Researcher: The target is N5-carboxyaminoimidazole ribonucleotide mutase: MVKVGMPKVGIIMGSDSDLPVMKEAAKVLEDFEVDYEMKVISAHRTPERLHEYARTAEERGIEVIIAGAGGAAHLPGVLAALTMIPVIGVPIKSKALNGLDSLLSIVQMPPGIPVATVGIDGAKNAALLALEILSIKYPEIKEKLKKYREDMKRKVEEKSKKLEELGWRKYLEG

The starting binder is: GKEMRKKQFEILEKAAKEFIEKARKNFPKEQADALEEELDEDLESFSKMAKLMTDEEFIRYHLNMKGFIKALMKLL

Modelled complex:
Amino acid sequence: MVKVGMPKVGIIMGSDSDLPVMKEAAKVLEDFEVDYEMKVISAHRTPERLHEYARTAEERGIEVIIAGAGGAAHLPGVLAALTMIPVIGVPIKSKALNGLDSLLSIVQMPPGIPVATVGIDGAKNAALLALEILSIKYPEIKEKLKKYREDMKRKVEEKSKKLEELGWRKYLEG
Amino acid sequence: GKEMRKKQFEILEKAAKEFIEKARKNFPKEQADALEEELDEDLESFSKMAKLMTDEEFIRYHLNMKGFIKALMKLL
């Protein structure tokens, strides 16, 4: 349940075909108990809706936007041009250039209009970056991120111990 | 203004056409076809979004399109 006074994250994608990637951002936000909304908004098919979203998002309590773009879709760049809200672009693997076109469509922003960009299909890291941005203002989120990183450290140490005990051949069997 | 936007669209269309002509020499046909379709849709989307943008928003965004096509050209 989202607590009163907590921030909200917008997760935007140009097509529902992006959902298998973008759902990973939602899962992370849910684990941190941070409110979010997911919308399919196409610059090509629903440009007026995209414009309205960008213009009204801040008033609706959105503090970070995660925008997924497959192919040469410029959704993150359009959002960044229309709003002051930080935009995190997720390039999504595409048929034409396997996501390199997606990446280039996002990172080639002019000076003064930034988009924070993660790796191809990197929706989990986009959500973690959104949480890091929010953690500047929200100490509860910062404490959850500290625990998240400690858990990652513990898991690596456990894997190392198991490898040291079993050796590489037996480790890979199981 | 309107004349500035028309000139910028003409520049983008010429750059995209030039890229596709070169891409057909450097990529397999299926990949070049996919790139052409993507760029055609991208330019159409930009045209639609531009009608909703102020001149300031347009100026900010059209440079992204230029940088993208320029970066694609460097792959060739």

Where do they meet?

Modeller: Binder helices 2 and 3 cover a site running from target A43–H51 across H74–L82 to A96–I113. All structures and binding effects here are computational predictions, not experimental measurements.

Researcher: The first mutant is E38F+D42S. Binder E38 lies against target G71 and A72, near the like-charged D101; D42 touches A72 and hydrogen-bonds to H74.

Modeller: Predicted affinity is about level, so the start remains the baseline. F38 touches target G71 and A73, and S42 keeps the H74 bond. Binder Q31 loses its contacts, perhaps offsetting any relief from repulsion.

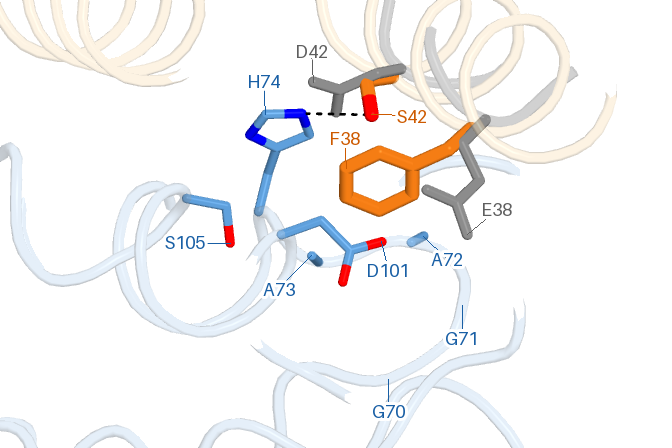
E38F+D42S near target G71, A73 and H74, with old side chains gray, new ones orange and target residues blue. Throughout, dashed lines are the polar contacts of just the one model drawn; the text follows the consensus of the predictions, so the two can differ.

Researcher: What about F68L+L75K, in helix 3? F68 rests on target A72, H74, D101, L104 and S105, and L75 on L100 and L104.

Modeller: This is expected to be a weaker binder. L68 retains only target S105, and K75 only L104. Shrinking the ring and putting charge beside leucines could both cost hydrophobic packing.

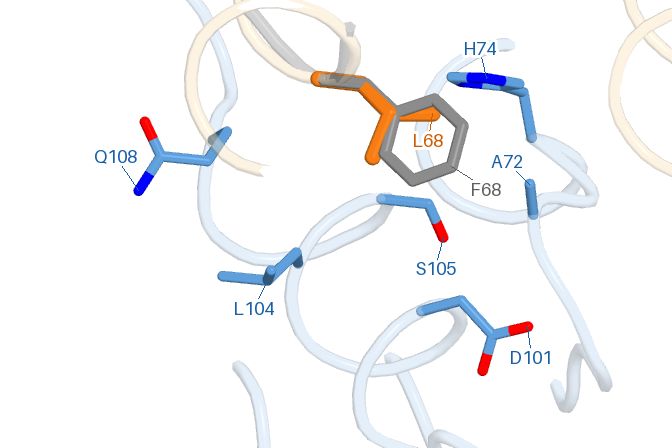
F68L near target H74, L104 and S105.

Researcher: And E38Q+D42V, replacing those same acids beside target G71, A72 and H74?

Modeller: Predicted affinity rises, making this the baseline. Q38 hydrogen-bonds to the target A72 backbone, while V42 lies against H74. Removing charge near target D101 while retaining a polar group may help, though neither mutation is isolated.

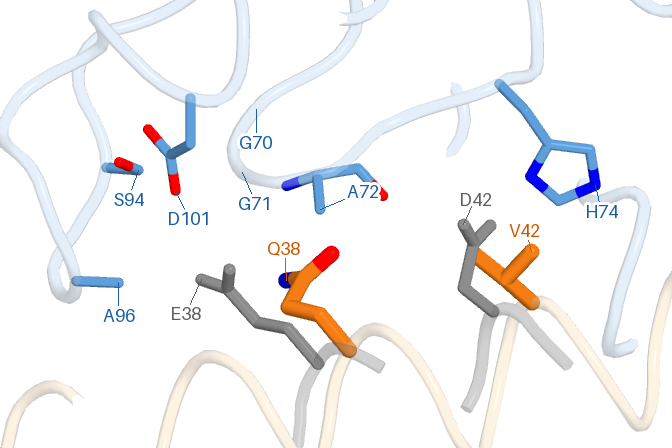
E38Q+D42V near target A72, H74 and D101.

Researcher: Next is V42D+M65I+G67R+F68Y. V42 and M65 touch target H74, G67 grazes Q108 and P110, and F68 covers A72–H74 and S105.

Modeller: The mutant is expected to be a stronger binder, and all four mutations carry forward. D42 regains its bond to target H74, which I65 only brushes. R67 hydrogen-bonds to Q108 and lies along M109 and P110; Y68 spans H74, D101, L104 and S105. The added bonds and coverage may contribute, but credit can't be divided.

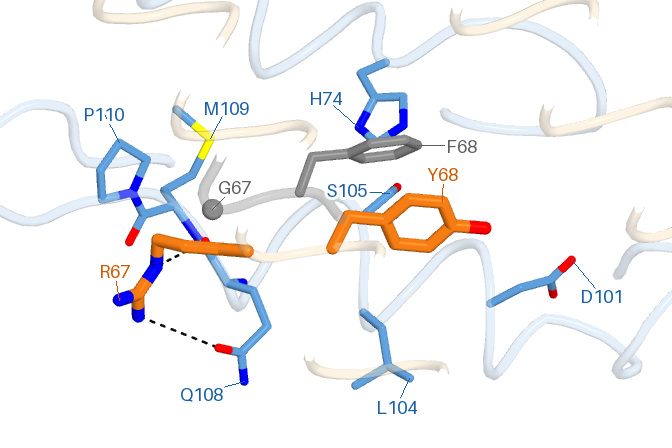
F68Y and G67R near target H74, L104, Q108 and P110.

Researcher: What does R60E do? R60 hydrogen-bonds to the target A81 backbone and touches I113.

Modeller: Predicted affinity falls. E60 keeps only target I113. A negative charge may be poorly suited to this spot beside nonpolar side chains and a backbone carbonyl.

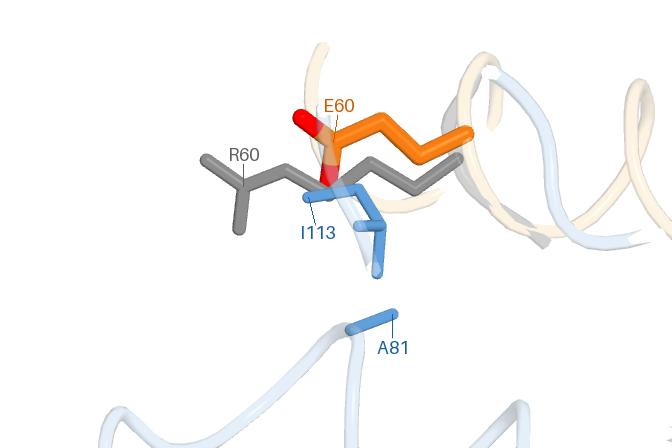
R60E near target A81 and I113.

Researcher: And S45A, where the helix 2 serine sits against target A43 and H44?

Modeller: Predicted affinity hardly moves, and the baseline stays. Alanine makes the same contacts, so the hydroxyl seems dispensable.

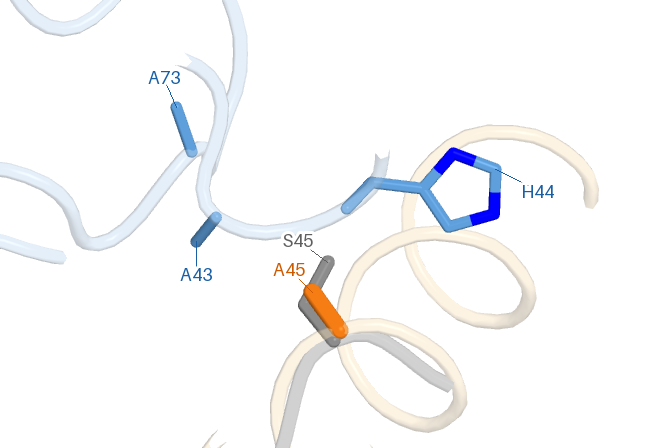
S45A near target A43 and H44.

Researcher: Consider E41Q+Y61A+I65M+A71L. E41 skims target H44, Y61 rests on H74 and V78, I65 brushes H74, and A71 meets L104 and Q108.

Modeller: That is expected to be a much weaker binder. Q41 has no stable contact, and A61 scarcely reaches target A81. M65 touches H74, while L71 keeps alanine's partners. Lost packing at 61 or crowding at 71 could be responsible.

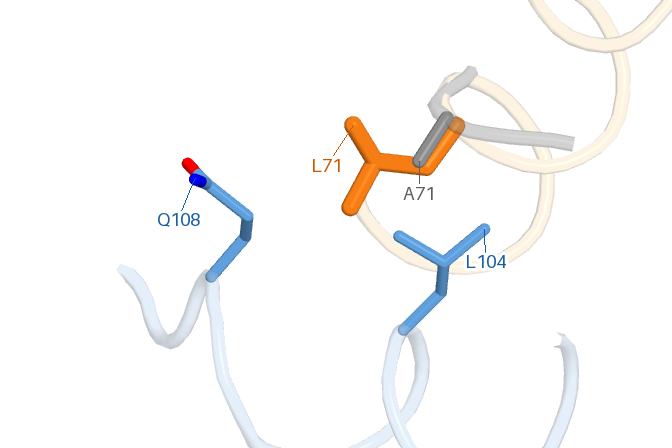
A71L near target L104 and Q108.

Researcher: How about A34S+E41D+K48R+E57R? A34 touches target A96, E41 skims H44, K48 bonds to the H44 backbone and touches P47, and E57 meets L82.

Modeller: Predicted affinity falls sharply, although the new residues keep those partners. Binder L52 and R60 lose hydrogen bonds to target H51 and A81. Perhaps R57 is repelled by target R55, but the contacts leave the cause open.

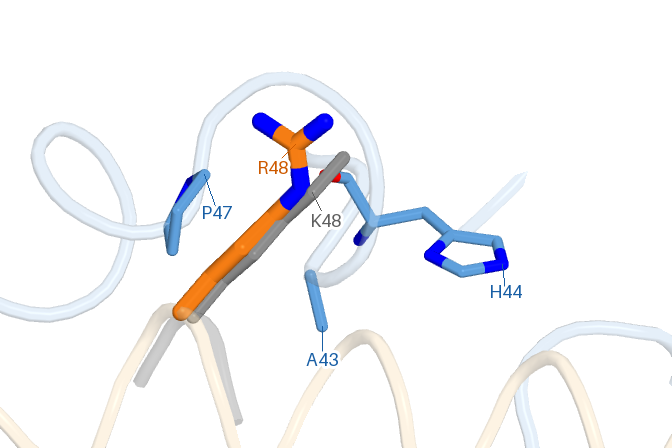
K48R near target H44 and P47.

Researcher: Next, D42E+L52I+E57A+Y68E. D42 bonds to target H74, L52 covers P47, E48 and H51, E57 meets L82, and Y68 spans H74, D101, L104 and S105.

Modeller: A much weaker binder is expected, with no reliable placement from which to read contacts. Swapping a ring for an acid beside target D101 is one plausible cause.

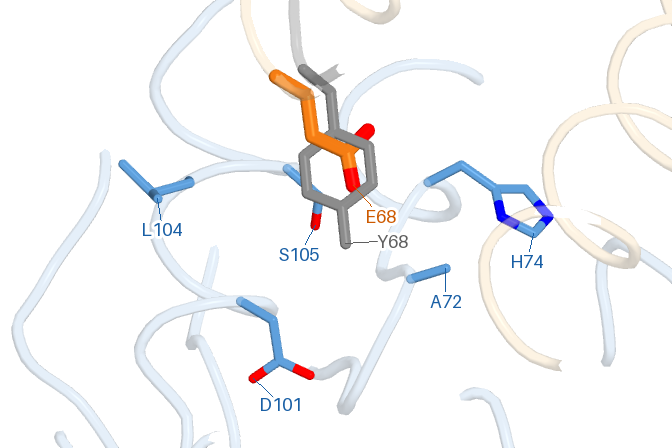
Y68E with target H74, D101, L104 and S105.

Researcher: What about R60N, again replacing the arginine on target A81 and I113?

Modeller: Predicted affinity rises, and N60 joins the baseline. It touches only target I113, while binder L72 gains contact with D101. Since glutamate also loses the A81 bond, that bond looks unnecessary; a compact, neutral side chain may simply suit the spot.

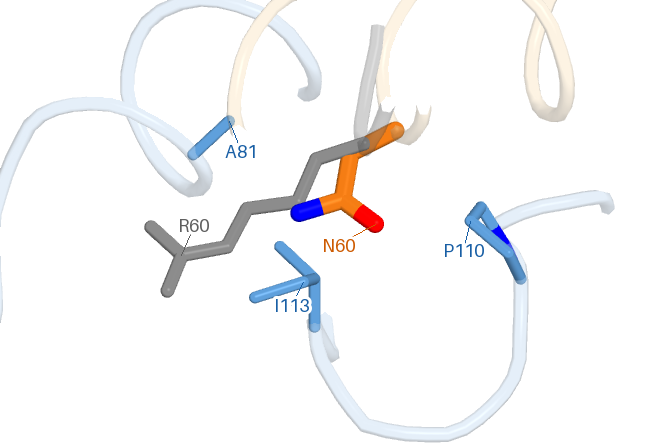
R60N near target A81 and I113.

Researcher: And Y61M? The tyrosine now rests on target V78.

Modeller: Predicted affinity is essentially unchanged, so Y61 stays. M61 touches target G77, V78 and A81, and binder N64 gains hydrogen bonds, without net benefit. A long nonpolar chain apparently substitutes for the ring here.

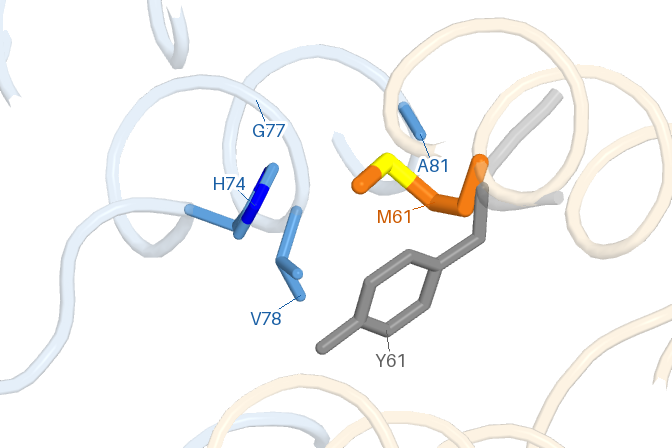
Y61M near target G77, V78 and A81.

Researcher: What does Y68L do, at the ring against target H74, D101, L104 and S105?

Modeller: On its own, it makes predicted affinity fall steeply. Leucine keeps target L104 and S105 but loses H74 and D101, suggesting that this position needs an aromatic ring's breadth.

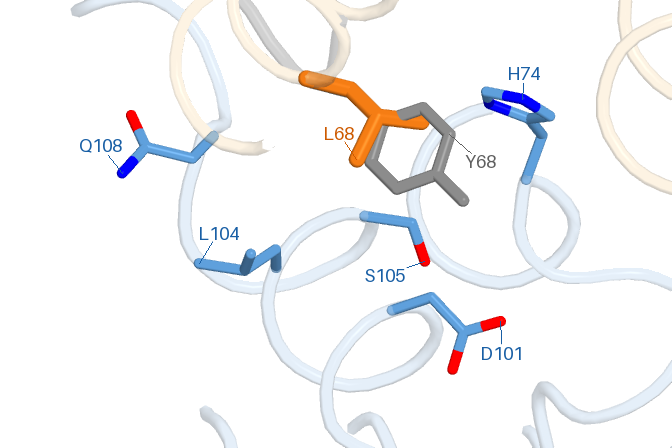
Y68L near target H74, D101, L104 and S105.

Researcher: Then P28S+S45A? P28 is in a binder loop with no lasting target contact; S45 meets target A43 and H44.

Modeller: The mutant is expected to bind about as well as the baseline, which stays. S28 remains off the interface and A45 keeps the same neighbours, consistent with little effect.

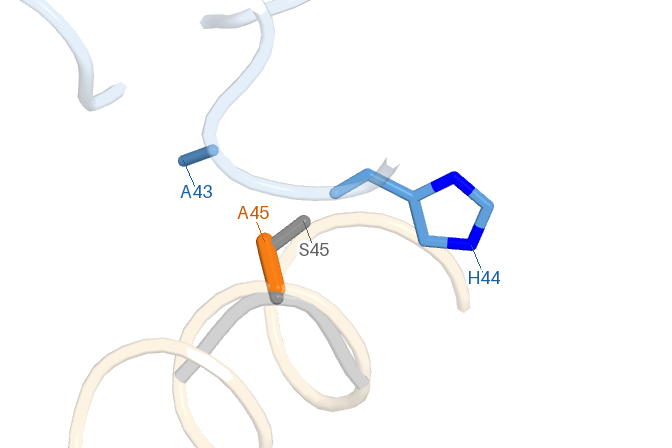
S45A beside target A43 and H44.

Researcher: Consider F27L+K48R+E57K+L63P. F27 touches target L97, K48 meets H44 and P47, E57 touches L82 and forms a salt bridge with R55, and L63 rests on P110.

Modeller: Predicted affinity falls a long way, and no dependable binding arrangement emerges. Proline could disrupt helix 3, and K57 would put positive charge near target R55, but neither explanation is isolated.

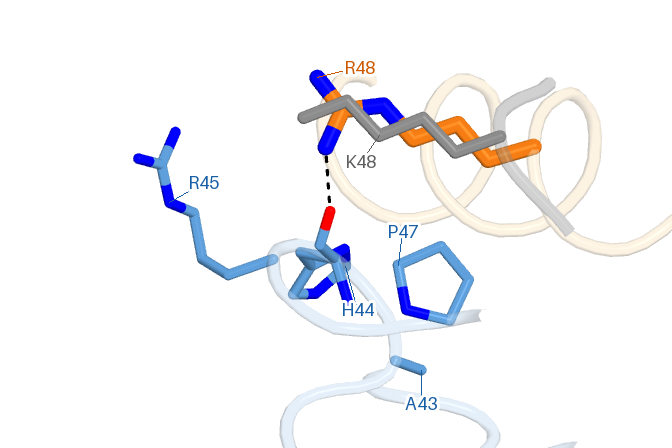
K48R with target H44 and P47.

Researcher: What about S45A+F58V? S45 still meets target A43 and H44, while F58, in helix 3, has no consistent target contact.

Modeller: This is expected to be a stronger binder and becomes the baseline. A45 keeps its partners and V58 stays off the target, but binder N64 gains hydrogen bonds to the target S105 and Q108 backbone, and R67 gains one to Q108. Because S45A alone is neutral on an earlier baseline, F58V may help indirectly by resettling the helix.

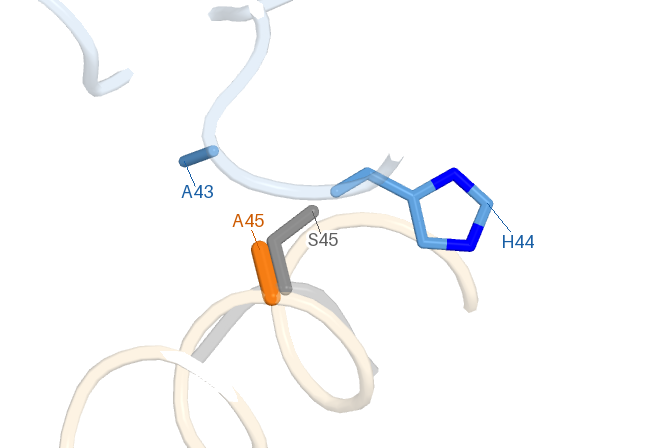
S45A next to target A43 and H44.

Researcher: And Q31S+R67S? Q31 bonds to the target A96 backbone; R67 bonds to Q108 and M109 and touches P110.

Modeller: Predicted affinity holds steady, and neither is adopted. S31 keeps the bond to target A96, and S67 retains one to Q108. Arginine's longer reach appears optional.

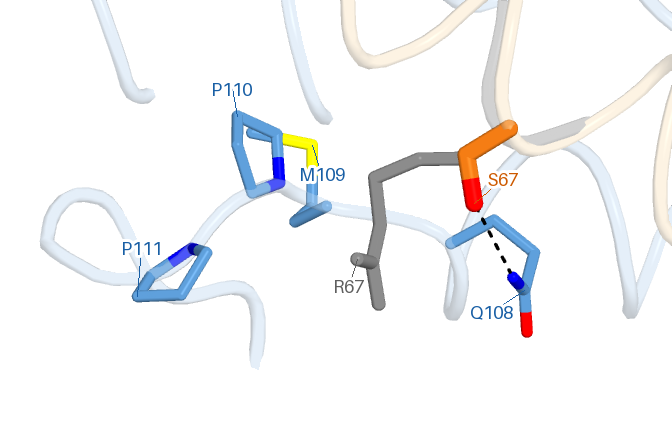
R67S near target Q108, M109 and P110.

Researcher: What does E57Q do to the residue pairing with target R55 and touching L82?

Modeller: There is no clear change in predicted affinity, so E57 stays. Q57 gives up those contacts and hydrogen-bonds to the target A81 backbone, which may compensate for the salt bridge.

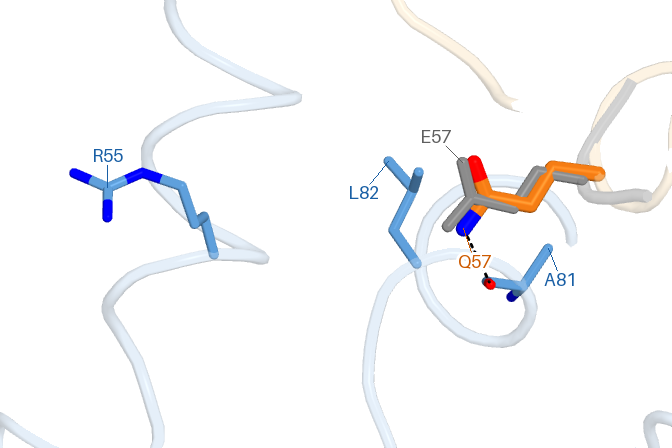
E57Q near target R55, A81 and L82.

Researcher: How about L35E+L52I? L35 lies on target A96 and L97. L52 covers P47, E48 and H51, with a backbone hydrogen bond to H51.

Modeller: A weaker binder is expected. E35 loses target L97 and approaches the like-charged D101, while I52 keeps its packing but loses the H51 bond. Binder Q31 and N64 also lose hydrogen bonds. Either mutation could contribute.

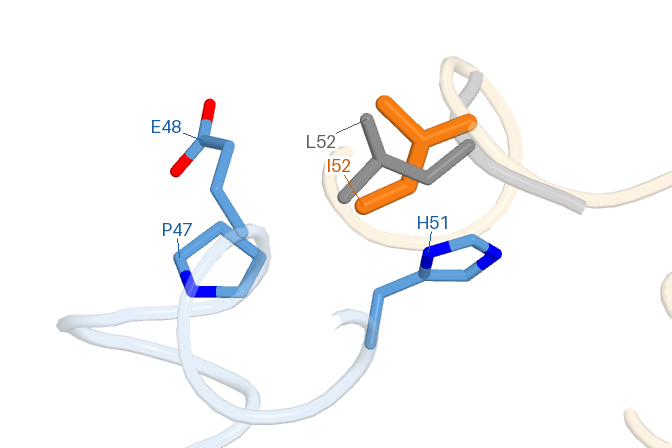
L52I near target P47, E48 and H51.

Researcher: Which design is best overall?

Modeller: The one carrying E38Q+S45A+F58V+R60N+M65I+G67R+F68Y. Its modelled interface is confident, and it is expected to be a much stronger binder than the start: GKEMRKKQFEILEKAAKEFIEKARKNFPKEQADALEEQLDEDLEAFSKMAKLMTDEEVINYHLNIKRYIKALMKLL

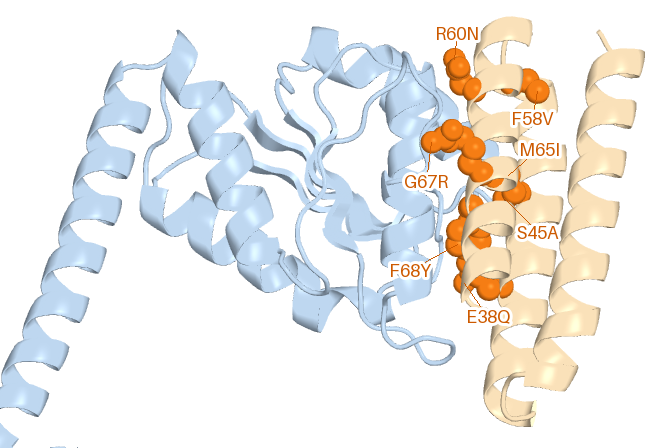
The whole final complex, with the target pale blue, the binder pale orange and side chains that differ from the start as orange spheres.

Researcher: What does this target want from a binder?

Modeller: Most clearly, the predictions favor an aromatic ring at binder 68, spanning target H74, D101, L104 and S105. They also favor neutral asparagine at 60, beside target I113. Position 61 accepts tyrosine or methionine against target V78, and 45 accepts serine or alanine.

Nonpolar binder residues supply further packing: F27 and L35 on target L97, M49 and L52 around P47, and L75 on L100, though none is changed alone. Binder N64 and R67 hydrogen-bond around target Q108, with serine also tolerated at 67. Glutamate or glutamine serves at 57, and valine at 58 may help indirectly.

The predictions argue against leucine at 68 and glutamate at 60. With less certainty, since these come in combinations, they disfavor acids near target D101, positive charge at binder 57, alanine at 61 and proline within helix 3.